Mutating a nanobody against an ArsR family transcriptional regulator

Target, an ArsR family regulator (possibly one domain of it): MVQFVHPARDDISLEGVLGALSDPMRLRIVKALLAEGDCLSCSAAAPCPEMAKSTLSNHFRVLRDAGLIQTTKKGVENRNTVREADINARFPGLLKAILKHAGE

Starting nanobody: EVQLVESGGGLVQAGGSLRLSCAASGSDSFLFRLRWYRQAPGKQRELVASISSSGRAEYVDSVKGRFTISRDNAENTLYLQMNSLKPEDTAVYYCWDPFHSPDDDRYWGQGTQVTVSS

This is the structural model for those sequences.
Amino acid sequence: MVQFVHPARDDISLEGVLGALSDPMRLRIVKALLAEGDCLSCSAAAPCPEMAKSTLSNHFRVLRDAGLIQTTKKGVENRNTVREADINARFPGLLKAILKHAGE
Amino acid sequence: EVQLVESGGGLVQAGGSLRLSCAASGSDSFLFRLRWYRQAPGKQRELVASISSSGRAEYVDSVKGRFTISRDNAENTLYLQMNSLKPEDTAVYYCWDPFHSPDDDRYWGQGTQVTVSS
């Protein structure tokens, strides 16, 4: 049984992507996933020691619903990766332009 | 017009070694995970190896123990050391950053040809 629902490439909207990235923590999450690869569930990750698990899980849900990340279950952990191919195919240059300025 | 440029390919006998390089000038791509792909004649491009910005490497099973991916962030250069080469490794090798769709042929460079003779 599939545990997570993800929008198809053609259903990813610009407004959805921009809305999902309008939060500093979600920008950090996407940058970290692109830099280091999959971000295991935050129960296993040191980068989120101050954040409640329910808050972080909500951030992943928002990113997933927008089509920015793919979440799959690996044993007792979730694996999150950026849907680079889909985002770059839908909106060439957009992700690079946003992340270039993240952290200003 | 920043582009990734592959080099270091050549003809080598089975069991030999080659070191591939991928260079970019002025690219922010070296803040992120980088990858090597290869495409054999008549086949689809396939991932070979990836390396995170901090140097954590991952490999497909067919090259584990034989290939080593590395990066020099100060020189904006990505490497692939290929040892114990086999005829099955014959392909054009490409480097790739996370900001281009692999489905869009316009963004793949010329690549570098590796030919392994038996």

The site on the target combines a helix ending in Leu34, Ala35 and Glu36, the loop from Gly37 to Ser41, and helical stretches around Glu84 to Ala89 and Leu95 to Lys100. The nanobody's CDR1 and CDR2 sit mainly against the first helix and loop, and CDR3 against the later stretches. Numbering is sequential along each chain, not by an antibody scheme.

All structures and outcomes here come from computation, and none has been checked by experiment. Each round mutates the parent, meaning the best nanobody so far, and is compared with it.

Round 1. With Ser52Glu and Ser101Leu, predicted affinity falls sharply. In the parent, CDR2's Ser52 hydrogen-bonds to target Glu36 and CDR3's Ser101 rests on target Ala89. The variant has no reliable binding pose. Placing one carboxylate beside another is a plausible cause, though the mutations are not separated.

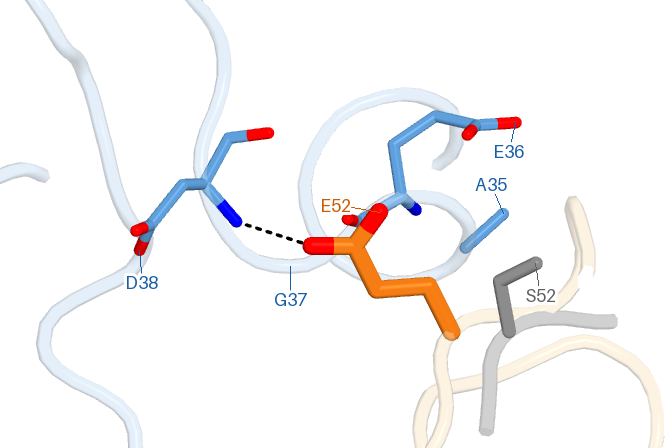
Ser52Glu near target Glu36 and Asp38, with the old side chain gray, the new one orange and target residues blue. These views use one predicted model apiece and draw its polar contacts as dashes; only those that persist from model to model count as bonds in the text.

Round 2. Trp96Leu alone underperforms badly in silico. This CDR3 tryptophan has no stable contact with the target, yet replacing it leaves the model unable to place the nanobody confidently. The contacts offer no explanation.

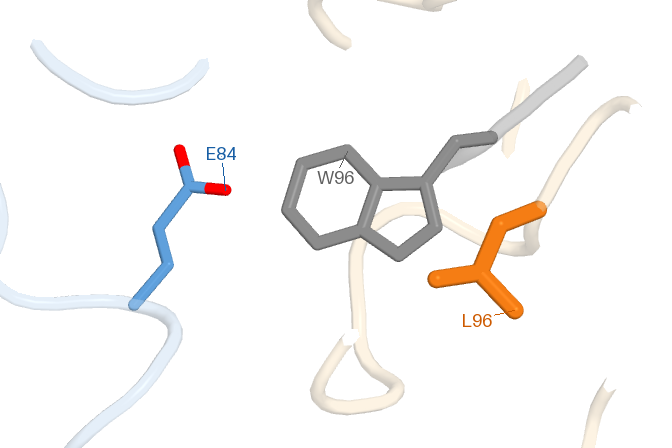
Trp96Leu with target Glu84.

Round 3. Asp28Tyr, Phe32Leu, Ser54Arg and His100Phe together are expected to hurt greatly. Asp28 and His100 only graze the target, but Phe32 packs against target Leu34 and Ser54 hydrogen-bonds to target Glu36. Those two changes are the likelier culprits, although no dependable pose emerges to confirm it.

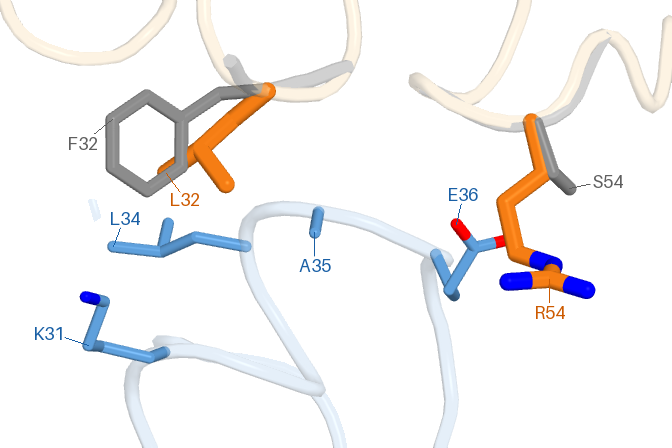
Phe32Leu and Ser54Arg, overlaid on the parent's pose, near target Leu34 and Glu36.

Round 4. For Arg33Asp, the predicted effect is strongly negative. CDR1's Arg33 makes a backbone hydrogen bond with target Leu34 and lies against target Gly37, whereas the variant finds no convincing pose. Aspartate has the same backbone groups, so the likely problem is negative charge near the target's Glu36, Asp38 and Glu84.

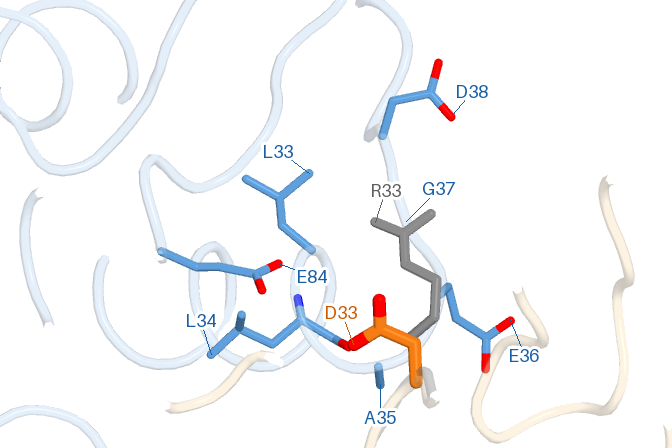
Arg33Asp, overlaid on the parent's pose, among target Leu34, Glu36, Asp38 and Glu84.

Round 5. Pro102Gly outperforms the parent in silico and replaces it. Proline packs on target Ala85, which glycine only brushes. Elsewhere, Trp96 and Ser101 settle against target Glu84, and binder Phe99 reaches target Leu99. Arg35 loses its salt bridge to target Glu84, and Ser101 leaves target Ala89. A more flexible backbone probably lets CDR3 seat itself better.

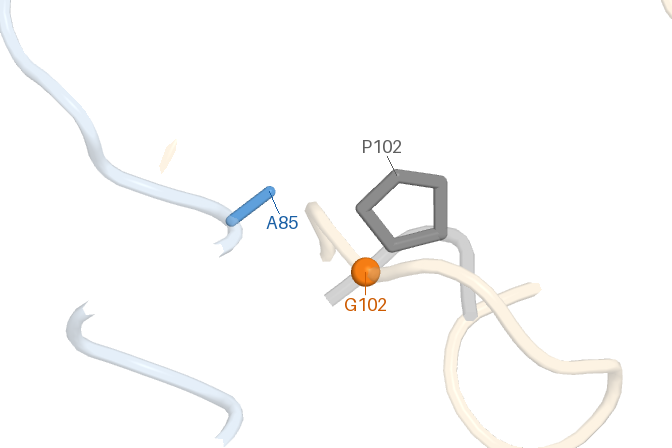
Pro102Gly beside target Ala85.

Round 6. Combining Ser53Gly, Ser54Thr, Arg56Ile and Ser101Tyr makes predicted affinity fall steeply. In the parent, all three CDR2 residues hydrogen-bond to target Glu36, while Ser101 contacts target Glu84 and Asn88. The variant cannot be placed reliably. Disturbing both loops at once may be too much, but no single mutation can be blamed.

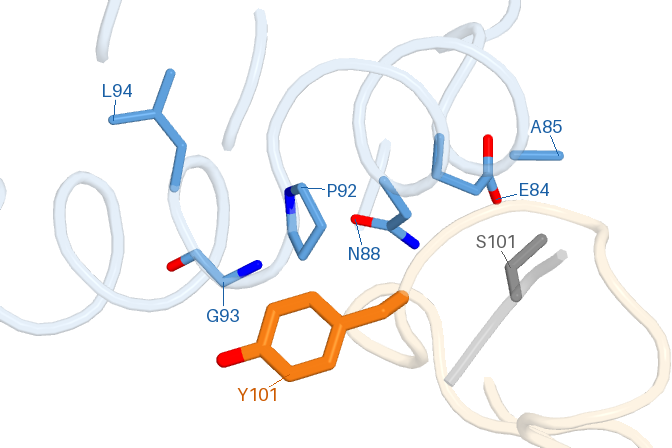
Ser101Tyr, overlaid on the parent's pose, near target Glu84, Ala85 and Asn88.

Round 7. Leu31Asp, Trp96Leu, Asp103Leu and Arg106Lys are expected to help as a set, and all carry forward. Position 103 trades a salt bridge with target Arg9 for packing on target Asn88. Asp31 skims target Ala35, while Leu96 and Lys106 make no lasting contact. Arg35 regains target Glu84 and Arg33 adds a backbone bond to target Ala35, though Tyr107 lets go of target Asn88. Credit cannot be divided, but Trp96Leu, so costly in round 2, is tolerated in this context.

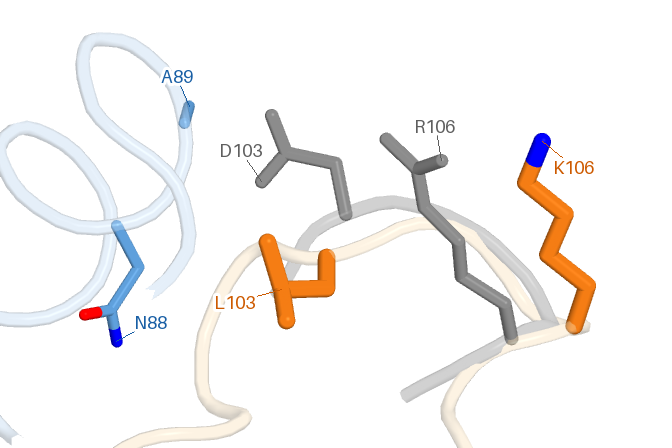
Asp103Leu and Arg106Lys near target Asn88 and Ala89, with the old binder overlaid on the new pose.

Round 8. Arg33Tyr with Ser101Leu leaves predicted affinity about level, so the parent stays. Tyr33 keeps the backbone bond to target Leu34 and packs against it, but loses arginine's backbone bond to target Ala35 and salt bridge to target Glu84. Leu101 replaces a hydrogen bond to target Glu84 with packing on Glu84 and Ala85. Added packing may offset the lost polar contacts. This also points toward Ser52Glu as the trouble in round 1, albeit in a different parent.

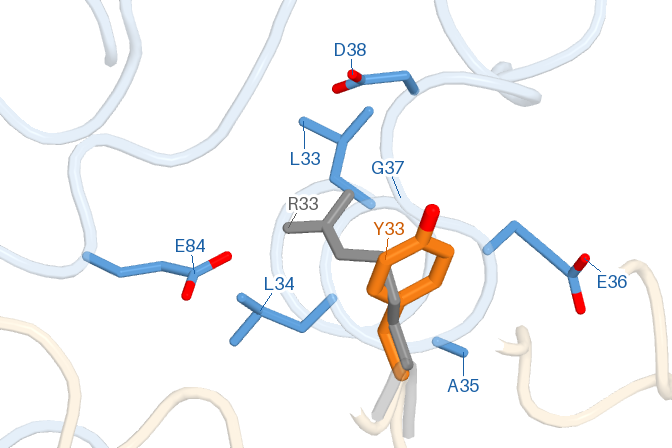
Arg33Tyr near target Leu34, Gly37 and Glu84.

Round 9. The predicted effect of Ser101Lys plus Leu103Gly is negative. Lys101 holds neither of serine's hydrogen bonds, to target Glu84 and Asn88, so a positive charge does not guarantee a salt bridge here. Gly103 gives up the packing on target Asn88, and Ser53 drops a hydrogen bond to target Ala35. CDR3 appears to lose part of its grip.

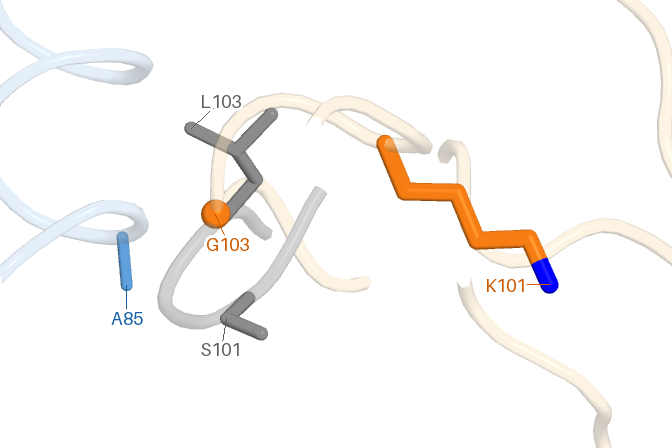
Ser101Lys and Leu103Gly near target Ala85, with the old binder overlaid on the new pose.

Round 10. A variant carrying Arg35Gln, Ser52Tyr, Phe99Leu and Leu103Gln underperforms by a wide margin in silico. The parent's Phe99 nestles among target Leu34, Leu95, Lys96 and Leu99, a largely hydrophobic patch that leucine may fill less well. Glutamine also cannot replace Arg35's salt bridge to target Glu84. With no trustworthy pose, both remain inferences.

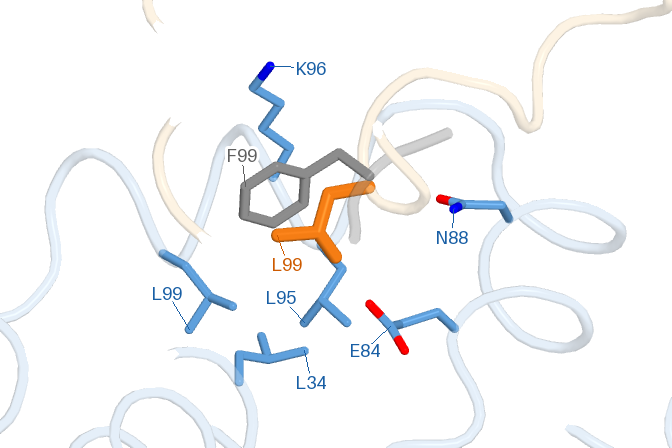
Phe99Leu among target Leu34, Leu95, Lys96 and Leu99.

Round 11. Ser52Asn and Ser101Ile have a roughly neutral predicted effect and are not kept. Asn52 preserves the hydrogen bond to target Glu36 and adds one to its backbone, while Ser54 loses its backbone bond to that residue. Ile101 behaves like Leu101, packing on target Glu84 and Ala85 and retaining the backbone bond to target Asn88.

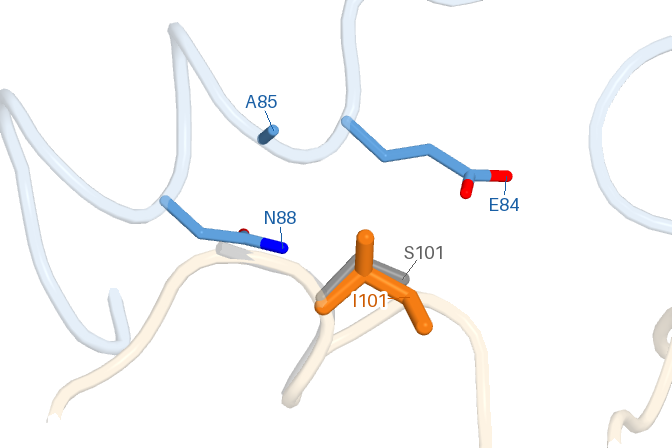
Ser101Ile against target Glu84, Ala85 and Asn88.

Round 12. Predicted affinity falls with Ser52Lys and Leu103Ser. Lys52 bonds to the backbone of target Glu36 but forms no salt bridge with it, and Ser103 comes away from target Asn88. Tyr107 gains packing on target Pro92, while Arg33 and Arg56 lose bonds to the backbone of target Ala35 and Glu36, respectively. As in round 9, shrinking Leu103 accompanies a decline.

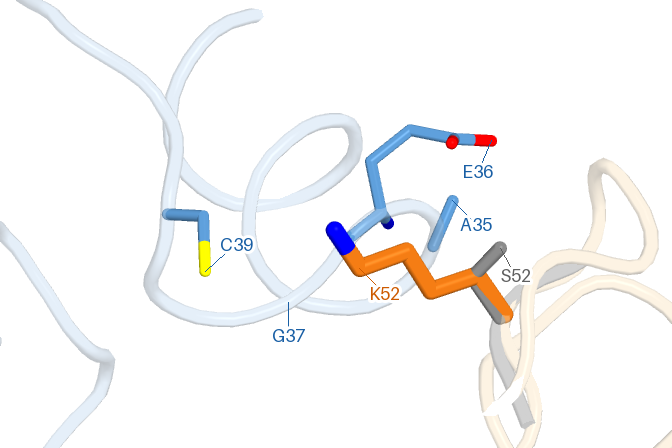
Ser52Lys near target Ala35, Glu36 and Gly37.

Round 13. Phe32Leu, Ser52Ala, Phe99His and Leu103Phe are expected to hurt severely. Both phenylalanines that pack on target Leu34 are replaced, one by a more polar ring, and Ala52 lacks the hydroxyl that bonds to target Glu36. Any of these could explain why no clear pose results.

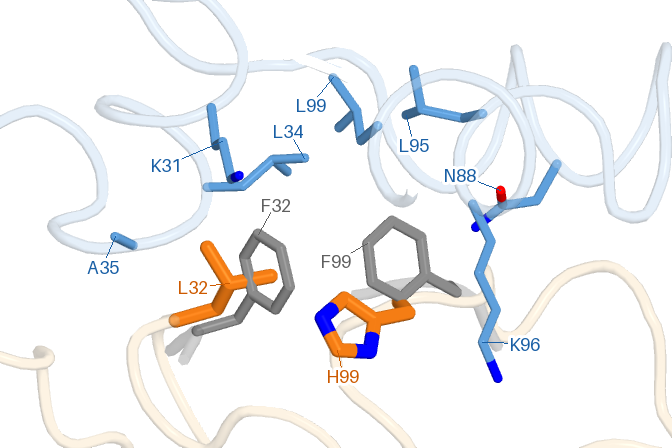
Phe99His and Phe32Leu, overlaid on the parent's pose, around target Leu34, Leu95 and Leu99.

Round 14. Taken together, Asp31Ile, Pro98Ile, Ser101Asn and Gly102Thr have a large negative predicted effect. The parent's Pro98 packs on target Leu34 and Glu84, and its backbone bonds to target Asn88. The variant's placement is uncertain, perhaps because exchanging both a proline and a glycine reshapes CDR3.

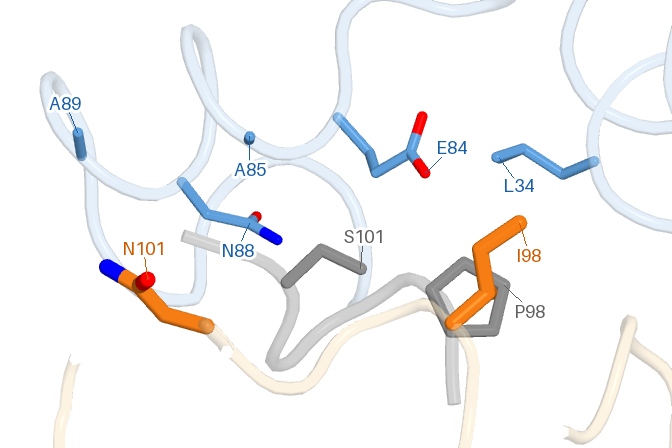
Pro98Ile and Ser101Asn near target Leu34, Glu84 and Asn88.

Round 15. Ser53Ala, Ser54Ala, Phe99Gln and Leu103Phe send predicted affinity far down. The alanines remove hydroxyls that bond to target Glu36, and glutamine offers a polar amide to the patch around target Leu95. Either could matter, but the model gives no firm pose to inspect.

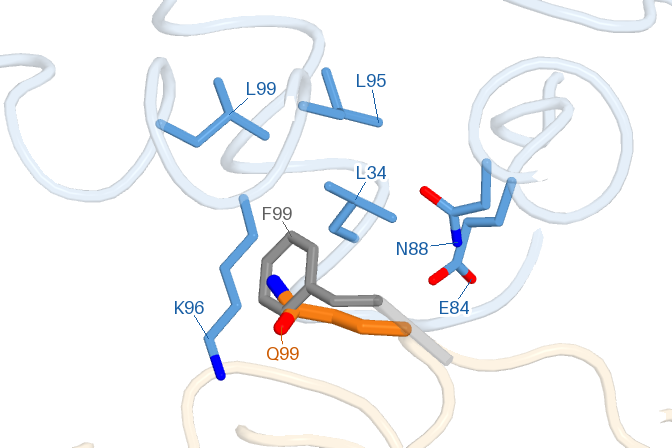
Phe99Gln facing target Leu34, Leu95, Lys96 and Leu99.

Round 16. With Arg33Ala and Arg56Met, predicted affinity rises, and the variant becomes the parent. Ala33 retains only the backbone bond to target Leu34. Met56 packs on target Cys39, giving up arginine's bonds to target Glu36 and Asp38. Target Asp38 now forms a salt bridge with Arg35 and a hydrogen bond with Ser50, while Ser52 and Ser53 lose hydrogen bonds to target Glu36. Removing the two arginines seemingly lets the target's loop settle against new partners.

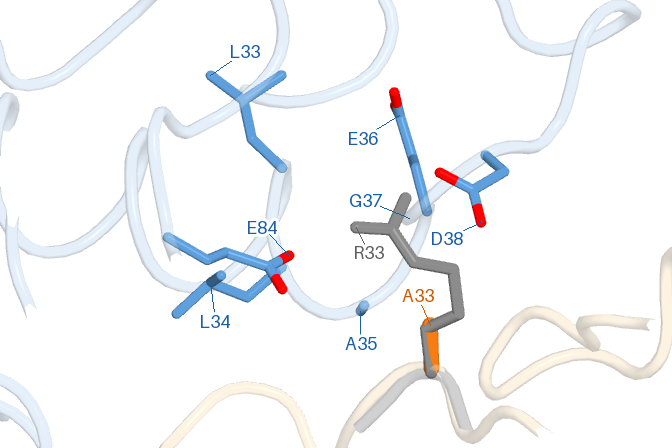
Arg33Ala near target Leu34, Gly37, Asp38 and Glu84.

Round 17. Ala33Arg paired with Arg35Lys underperforms heavily in silico. Arg33 returns to target Gly37, and Ser53 and Ser54 bond to target Glu36 again. However, Lys35 reaches only target Glu84, where arginine's broader charged group also engages target Asp38. Ser50 loses target Asp38 too, and Glu58 leaves target Cys39. This suggests that holding the loop matters more than extra bonds to Glu36.

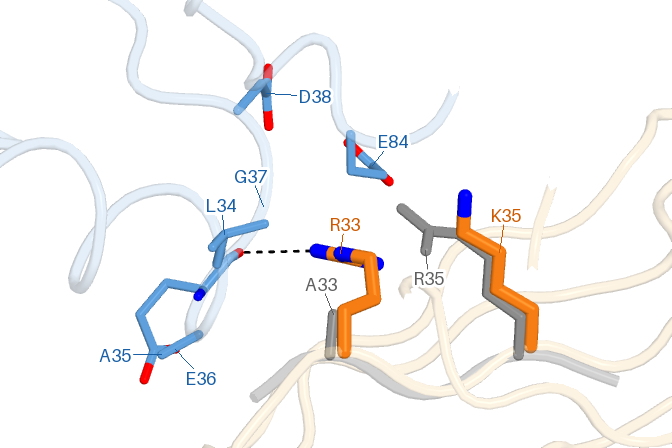
Ala33Arg and Arg35Lys near target Glu36, Asp38 and Glu84.

Round 18. The predicted effect of Ser52Thr, Pro98Thr, His100Arg and Ser101Thr is sharply negative. Locally little is lost, and Thr101 even adds a hydrogen bond to target Glu84. Yet Arg35 and Ser50 both release target Asp38, and binder Glu58 ends up near that like charge. Losing Asp38 again accompanies a large drop, though which mutation causes it is unclear.

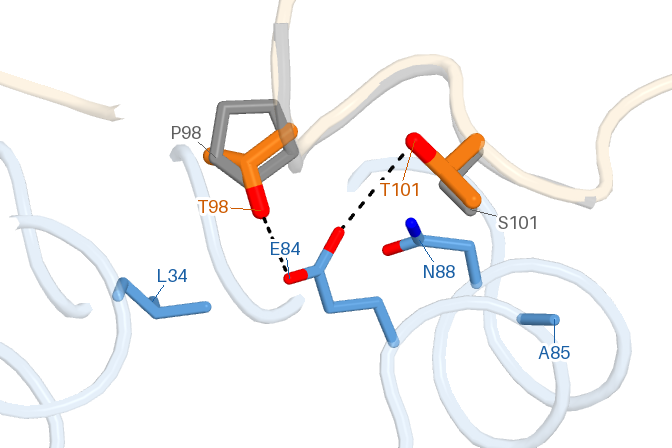
Pro98Thr and Ser101Thr near target Leu34, Glu84 and Asn88.

Round 19. Arg35Asp, Ser52Pro, Phe99Gly and Leu103Tyr are expected to hurt considerably. Asp35 reverses the charge that pairs with target Asp38 and Glu84, and Gly99 has no side chain for the hydrophobic patch. No credible pose remains, and the parent is retained.

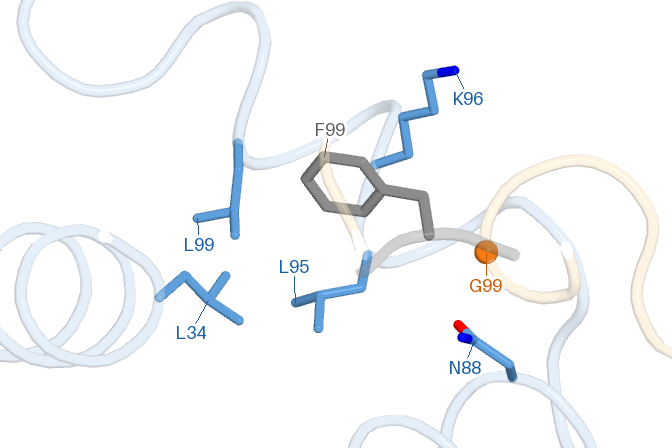
Phe99Gly beside target Leu34, Leu95, Lys96 and Leu99.

The best design is the one from round 16, carrying Leu31Asp, Arg33Ala, Arg56Met, Trp96Leu, Pro102Gly, Asp103Leu and Arg106Lys. It far outperforms the starting nanobody in silico, with moderate confidence in the modelled interface.

Final nanobody: EVQLVESGGGLVQAGGSLRLSCAASGSDSFDFALRWYRQAPGKQRELVASISSSGMAEYVDSVKGRFTISRDNAENTLYLQMNSLKPEDTAVYYCLDPFHSGLDDKYWGQGTQVTVSS

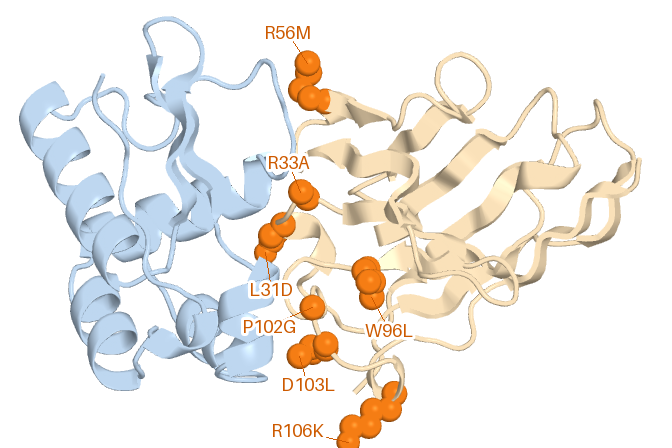
The final complex, with the target pale blue, the binder pale orange and side chains that differ from the start as orange spheres.

The predictions favor a binder that covers both the hydrophobic and the acidic parts of this site. Phe32, Pro98 and Phe99 gather around target Leu34, with Phe99 extending to target Leu95, Lys96 and Leu99. Arg35 spans target Asp38 and Glu84, supported by Ser50's hydrogen bond to Asp38, while Met56 and Glu58 lie against target Cys39. Every variant replacing binder residue 32, 35, 98 or 99 fares much worse, though always alongside other mutations.

Around these anchors, the models favor a small polar residue at 52, flexible glycine at 102 and leucine at 103 against target Asn88. Binder positions 33, 53 and 101 make backbone bonds to target Leu34, Ala35 and Asn88, respectively. Alanine suits 33 when paired with Met56, and 101 accepts serine, leucine or isoleucine. The predictions argue against acidic side chains at 33, 35 or 52, small or polar replacements for Phe99, and changes that pull the binder away from target Asp38.